Substitutions in a minibinder against Calorimonas adulescens exo-alpha-sialidase

The starting design is a 69-residue helical minibinder that rests its second and third helices, and the loop between them, against the exo-alpha-sialidase of Calorimonas adulescens. The target sequence may be a single domain of the enzyme. All structures and outcomes here are model predictions, and experiments might show something different.

Target: MEERPGQLWSDVKGNINQVYSRVLTGIGFANDKIGFLCFRYESADFTPAICRTQDGWITWKKVSITLPSKFDGYGITPLSPAFDGLHDTLPLLLYREDGTNFIIYLTSNDYGKTWTYDETSQSS

Starting design: LEAMYKQLKKQFKELIANATDPEDKRDLEVARLLLFKVRRAYKNNPKVSARIYRYALQFLMDIVEEFQQ

In silico complex, binder last:
Amino acid sequence: MEERPGQLWSDVKGNINQVYSRVLTGIGFANDKIGFLCFRYESADFTPAICRTQDGWITWKKVSITLPSKFDGYGITPLSPAFDGLHDTLPLLLYREDGTNFIIYLTSNDYGKTWTYDETSQSS
Amino acid sequence: LEAMYKQLKKQFKELIANATDPEDKRDLEVARLLLFKVRRAYKNNPKVSARIYRYALQFLMDIVEEFQQ
Repeated sequence: MEERPGQLWSDVKGNINQVYSRVLTGIGFANDKIGFLCFRYESADFTPAICRTQDGWITWKKVSITLPSKFDGYGITPLSPAFDGLHDTLPLLLYREDGTNFIIYLTSNDYGKTWTYDETSQSS
Repeated sequence: LEAMYKQLKKQFKELIANATDPEDKRDLEVARLLLFKVRRAYKNNPKVSARIYRYALQFLMDIVEEFQQ
């Protein structure tokens, strides 16, 4: 009998098994208490699973993001957030069936509780 | 902890070499890159404690077990 990956990982500490996703695509470390596990494919609609802990990897909550409507129709793969204390960033890989793909960056100033898109922040 | 890392590195290499489904192969390659990122973070970032590193390695080990069935 095959079980979904989220079911098989109930042995990872905390409640991450409540967030179904087959594929880990990112890991982030803000400090000893705040961290991220990011997954592509939530079960229904290519919504990313961006999971945040604030208690040192014991419990996890899924973080919601909202993008401008010009990105509607893209699949989203969240990558590994980076925390430098001034410009915390979360890269997202956007893709479509026709092979179009590109990366956008969200920013946070609250240790990843909220992530916002700012068009002026997208240059490398 | 180094023994866990080295075992995981070997297991990902073997799973990737033996994967027949292209999606599985891609997923395994991404997870292997995350294993390298986790180790680099532990070695270079003092905010990543040995406890956090162990949890991250245990998570990656559970992923390997899922693919091995």

On binder helix 2, L34, V38 and A41 cover the target stretch from L24 to F29, while D27 forms a salt bridge with target R40. The binder's loop passes target N31 and D32. On helix 3, I52, Y55 and A56 gather around target W57, and F59 lies against target W9, L24, L37 and F39. Each trial modifies the working design, the best so far, and is judged against it.

Trial 1 is V38M, at a helix 2 valine that rests on target I27 and F29. Predicted binding is weaker, and the substitution is dropped. The variant has no reliable modelled placement, so its contacts are unknown. A long methionine may not fit where a compact valine sits.

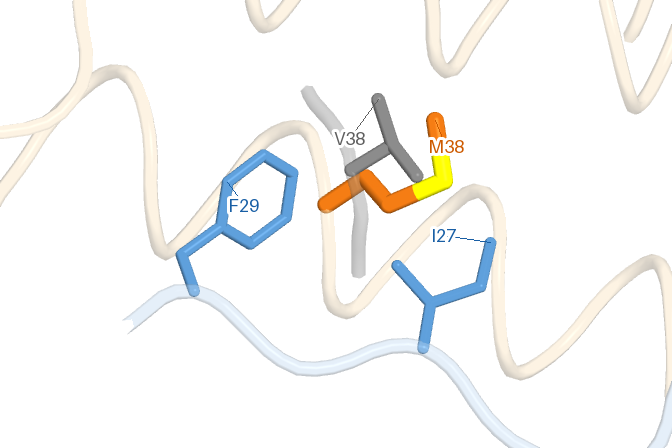
V38M beside target I27 and F29, with the old side chain gray, the new one orange and target residues blue. Dashes in these pictures mark polar contacts in a single prediction; the description keeps to bonds found in a majority of the models.

Trial 2 combines S49M+A56S. The loop serine hydrogen-bonds to target D32, and the helix 3 alanine lies against target W57. Predicted binding is much weaker, and neither is kept. Again the complex is too uncertain to interpret. Methionine cannot replace the hydroxyl's hydrogen bond, and serine puts a polar group against an aromatic ring, so either could be responsible.

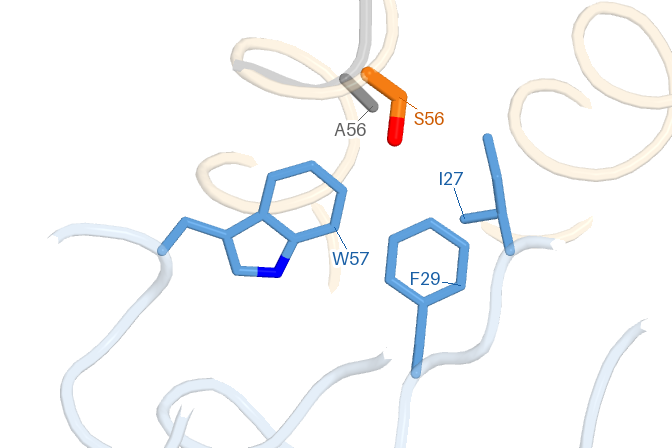
A56S, with the variant laid onto the earlier design's pose, near target I27, F29 and W57.

In trial 3, R26Q replaces a helix 2 arginine that sits close to the similarly charged target R40. Predicted binding is about the same, so R26 stays. The glutamine has no lasting contact with the target, and the binder shifts position. Any repulsion it relieves appears minor, or is offset by the shift.

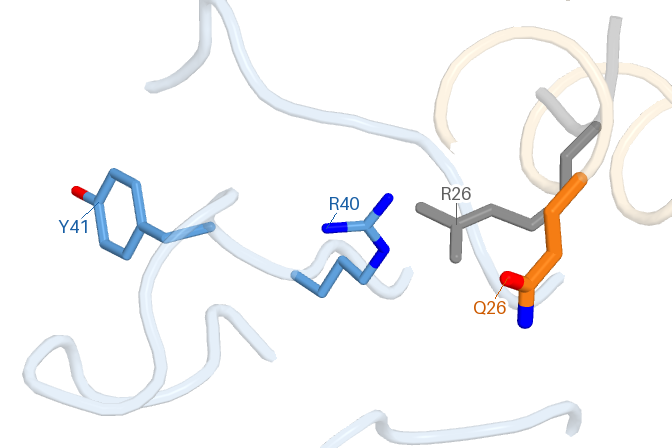
R26Q with target R40 and Y41.

Trial 4, N45D, changes a loop asparagine that only grazes target F29. Predicted binding hardly moves, and the working design stands. The aspartate holds no steady contact. Nearby, binder K47 picks up target A30, while S49 loses its hydrogen bond to target D32. These small rearrangements may cancel out.

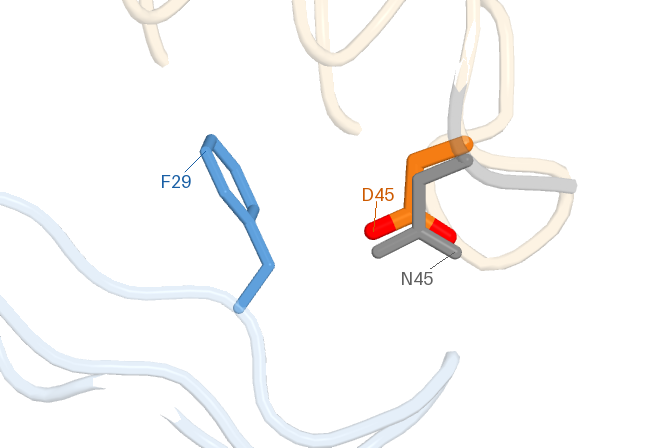
N45D beside target F29.

Trial 5 reverses a charge with D27R. The aspartate touches target V23 and pairs with target R40. The change leaves predicted binding essentially level and is not adopted. The arginine still touches V23 but now forms a salt bridge with target E42. Because this part of the target offers both charges, one pairing can apparently stand in for the other.

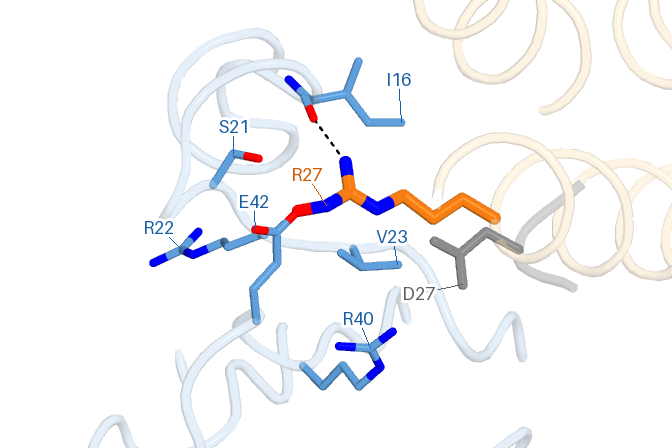
D27R among target I16, S21, R22, V23, R40 and E42.

Trial 6 is D24N+I63M. Binder D24 has no regular partner on the target, and I63, on helix 3, leans on target L24. There is little difference in predicted binding, and neither is carried forward. The asparagine is likewise unengaged, and the methionine keeps the L24 contact, suggesting that position 63 accepts more than one hydrophobic shape.

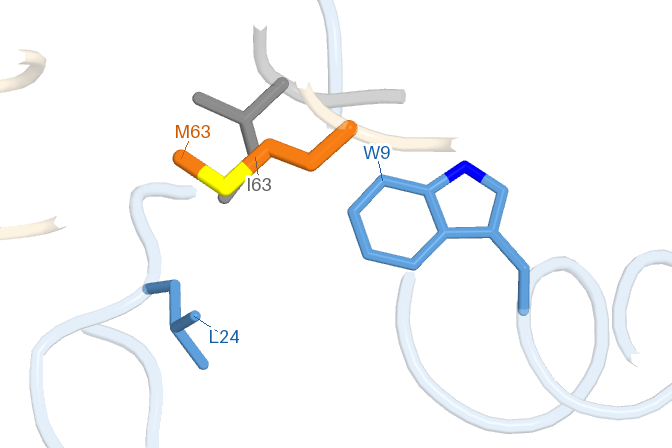
I63M with target W9 and L24.

Trial 7, I52V, shortens an isoleucine near the start of helix 3 that meets target F29, D32, G56 and W57. Predicted binding is stronger, and V52 enters the working design. The valine retains F29, D32 and W57, though it no longer reaches G56 in this model. The contacts show no obvious gain. Possibly a branched side chain one carbon smaller fits the space with less crowding.

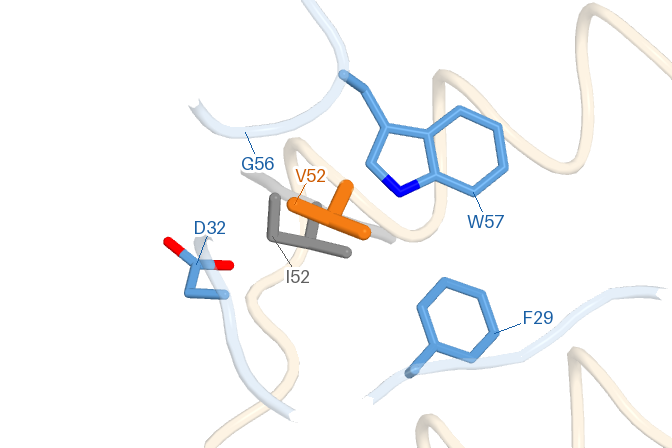
I52V among target F29, D32, G56 and W57.

In trial 8, L34E puts a charge in place of the helix 2 leucine that spans target L24, T25, G26 and I27. The result is far weaker predicted binding, so L34 remains. The glutamate hydrogen-bonds to target S80 and the backbone of I27, but the T25 contact goes, and binder K37 loses its hold on S80. The new bonds probably cannot repay the cost of stripping water from a carboxylate on a largely nonpolar surface.

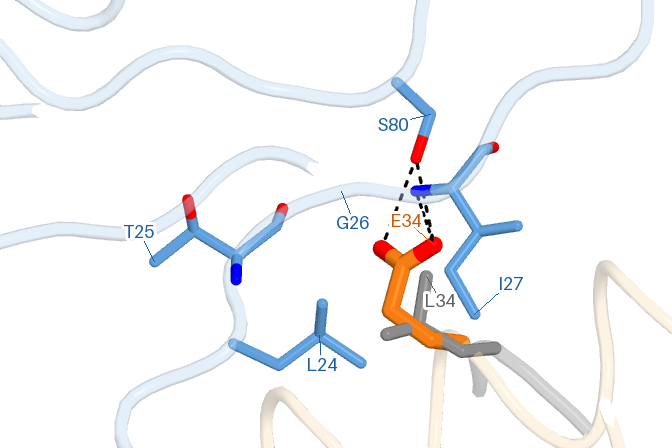
L34E with target L24, T25, G26, I27 and S80.

Trial 9 pairs V48I+D62W. The loop valine sits on target F29, and the helix 3 aspartate just brushes target S21. Predicted binding comes out stronger, and both join V52 in the working design. I48 stays on F29, while W62 lies against target K13. Elsewhere, binder E23 gains a salt bridge with target R40, and R26 is no longer close to that arginine. A broad ring against lysine's hydrocarbon stem, fuller cover of F29 and the better charge arrangement could all contribute, and the trial cannot separate them.

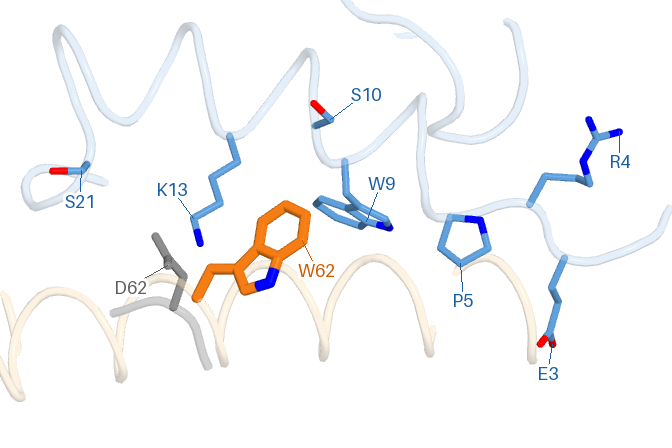
D62W with target E3, R4, P5, W9, S10, K13 and S21.

Trial 10 makes Y55I+F67L, replacing two aromatic residues on helix 3. Here the tyrosine touches target W9 and W57, and the phenylalanine rests on target R22. The pair gives weaker predicted binding and is set aside. I55 keeps only W57, and L67 has no stable contact. Also lost are the bridge from binder E23 to target R40 and the contacts of binder K47 with target N31 and binder Q58 with target W9. Removing a ring from the arginine may matter, as may placing a beta-branched residue in the helix.

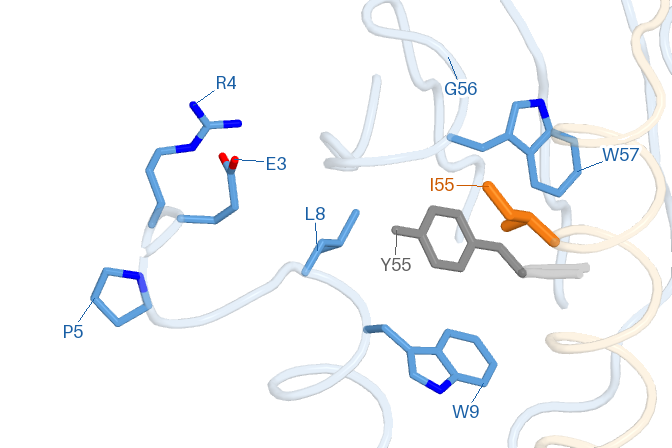
Y55I with target E3, R4, P5, L8, W9, G56 and W57.

Trial 11 is K37R, at a helix 2 lysine lying against target S80. Predicted binding is nearly unchanged, and the lysine stays. The arginine keeps S80 and adds a hydrogen bond to the backbone of target I27. That bond may merely replace one the backbone could make with water.

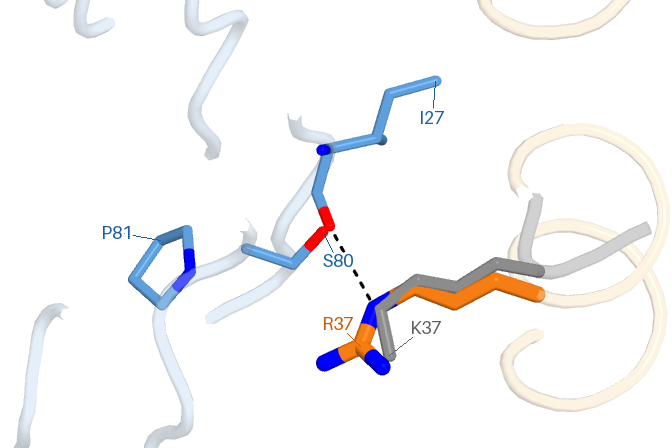
K37R with target I27, S80 and P81.

Trial 12 combines E23R+V52A. The glutamate pairs with target R40, and the valine, in the current model, touches target F29, D32, G56 and W57. Predicted binding is weaker by a wide margin, and both are discarded. R23 now brings a positive charge close to R40, as does binder R26, while A52 only skims F29 and D32. Binder L60 gains target I27, but K47 and W62 lose target N31 and K13. Repulsion and an underfilled space are both plausible causes.

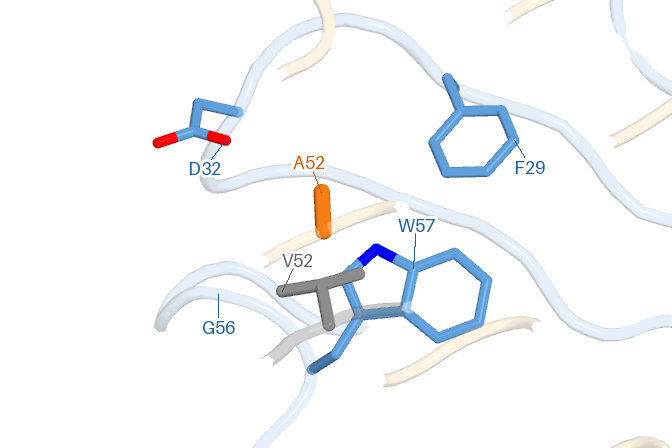
V52A with target F29, D32, G56 and W57.

Trial 13 is F59M+E65A, both on helix 3. The phenylalanine sits among target W9, V12, I16, L24, L37 and F39, whereas the glutamate has no consistent contact. This variant has weaker predicted binding and is not kept. M59 reaches only W9 and L37, and A65 makes no steady contact. Binder W62 trades target K13 for L8, Q58 loses target W9, and R26 again approaches target R40. A thin methionine probably fills this hydrophobic hollow poorly, though E65A may share the blame.

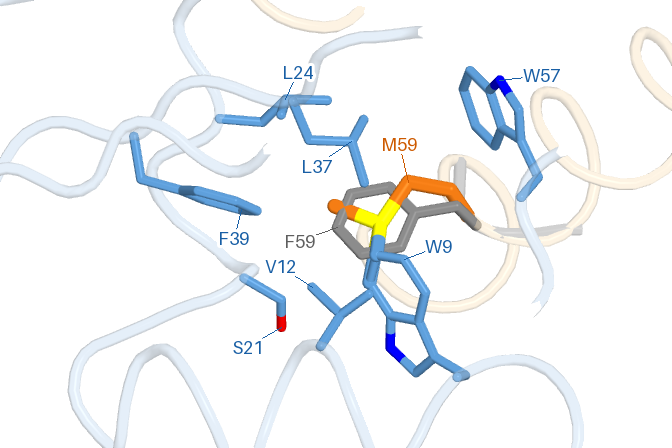
F59M among target W9, V12, S21, L24, L37, F39 and W57.

Trial 14, Y55K, replaces the tyrosine that touches target W9 and W57. Predicted binding is stronger, and the working design takes up K55. The lysine lies against W57 alone. Binder F59 gains target S21, while Q58 loses target W9. Isoleucine also kept only W57, in a pair with weaker predicted binding, so the contacts do not explain the gain. Lysine is flexible, suits a helix and can lay its chain or charge against an aromatic face, any of which might help.

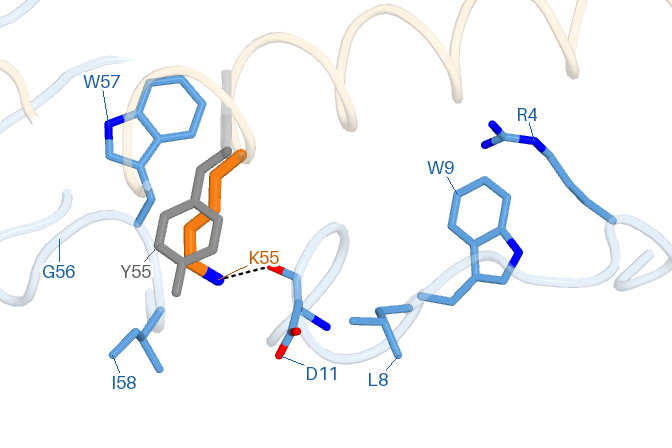
Y55K with target R4, L8, W9, D11, G56, W57 and I58.

In trial 15, E23Q neutralizes the helix 2 glutamate paired with target R40. Without that charge, predicted binding is weaker, so E23 is retained. The glutamine hardly reaches R40. Binder D27 regains target V23, but F59 and I63 lose target S21, and F67 loses target R22. Since glutamine is almost the same size as glutamate, the charge itself seems to matter, perhaps by steadying this end of the interface.

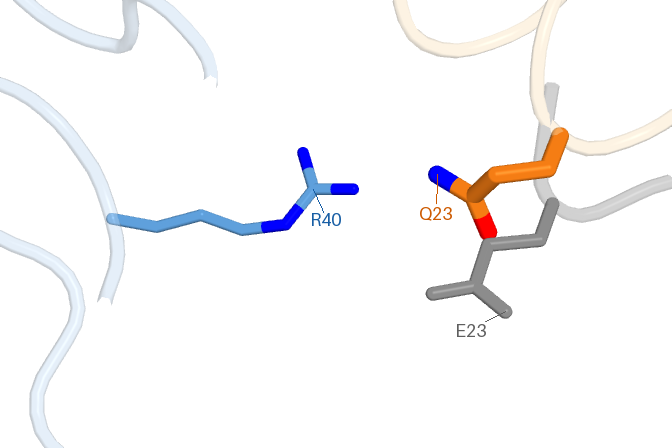
E23Q beside target R40.

Trial 16 is R51K+E65Q, both on helix 3. The arginine hydrogen-bonds to the backbone of target G56, despite lying near the positive target K33, and the glutamate now touches target W9. Together they give weaker predicted binding, and neither is adopted. Neither new side chain holds a contact. Binder K47 loses target N31 and its backbone hydrogen bond with target D32, and F59 loses target S21. Lysine may lack the reach and geometry for the G56 bond, but the effect of E65Q cannot be excluded.

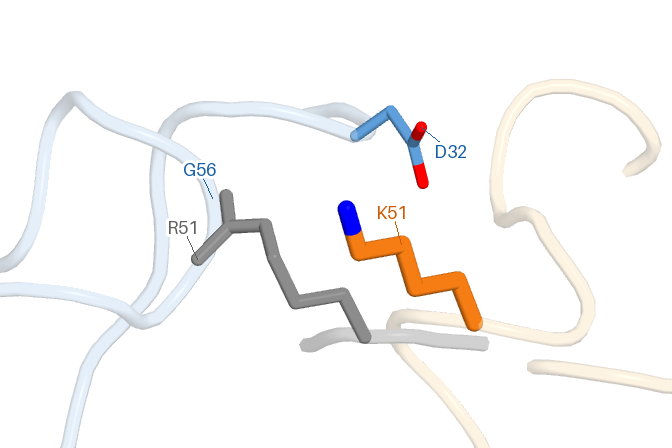
R51K with target D32 and G56.

The best design overall is the one from trial 14, carrying V48I+I52V+Y55K+D62W. Its predicted binding is much stronger than that of the starting design, and its interface is modelled with confidence.

Final design: LEAMYKQLKKQFKELIANATDPEDKRDLEVARLLLFKVRRAYKNNPKISARVYRKALQFLMWIVEEFQQ

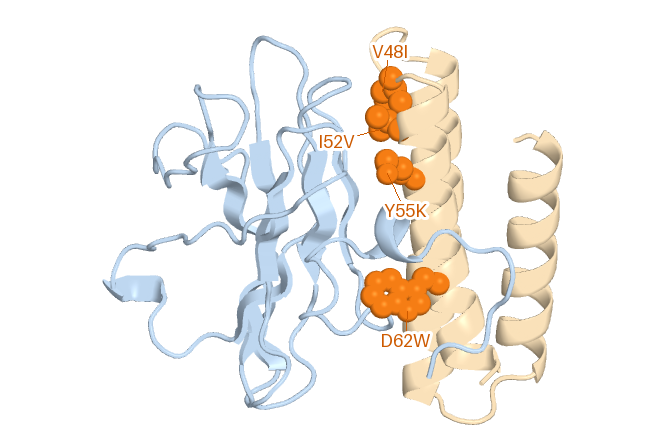
The whole final complex, with the target pale blue, the binder pale orange and the side chains that differ from the start as orange spheres.

For this target, the predictions favor a closely fitted hydrophobic core. Binder position 34 suits leucine over target L24 to I27, position 38 a compact valine on target I27 and F29, and position 52 valine rather than isoleucine between target F29 and W57. Lysine is preferred to tyrosine at 55, beside target W57. Evidence from paired substitutions, which is less certain, supports I48 on target F29, A56 against target W57, F59 in the hollow by target L24, L37 and F39, W62 by target W9 and K13, and F67 on target R22.

Around that core, the predictions favor a negative charge at binder position 23 facing target R40 and, more tentatively, S49 bonded to target D32 and R51 bonded to the backbone of target G56. Binder positions 24, 26, 27, 37, 45 and 63 tolerate the substitutions tried. The changes to avoid are a carboxylate at 34, a long side chain at 38, loss or reversal of the charge at 23, and probably alanine at 52 or loss of the ring at 59. An added hydrogen bond is not enough in itself to strengthen predicted binding, particularly when it costs nonpolar packing.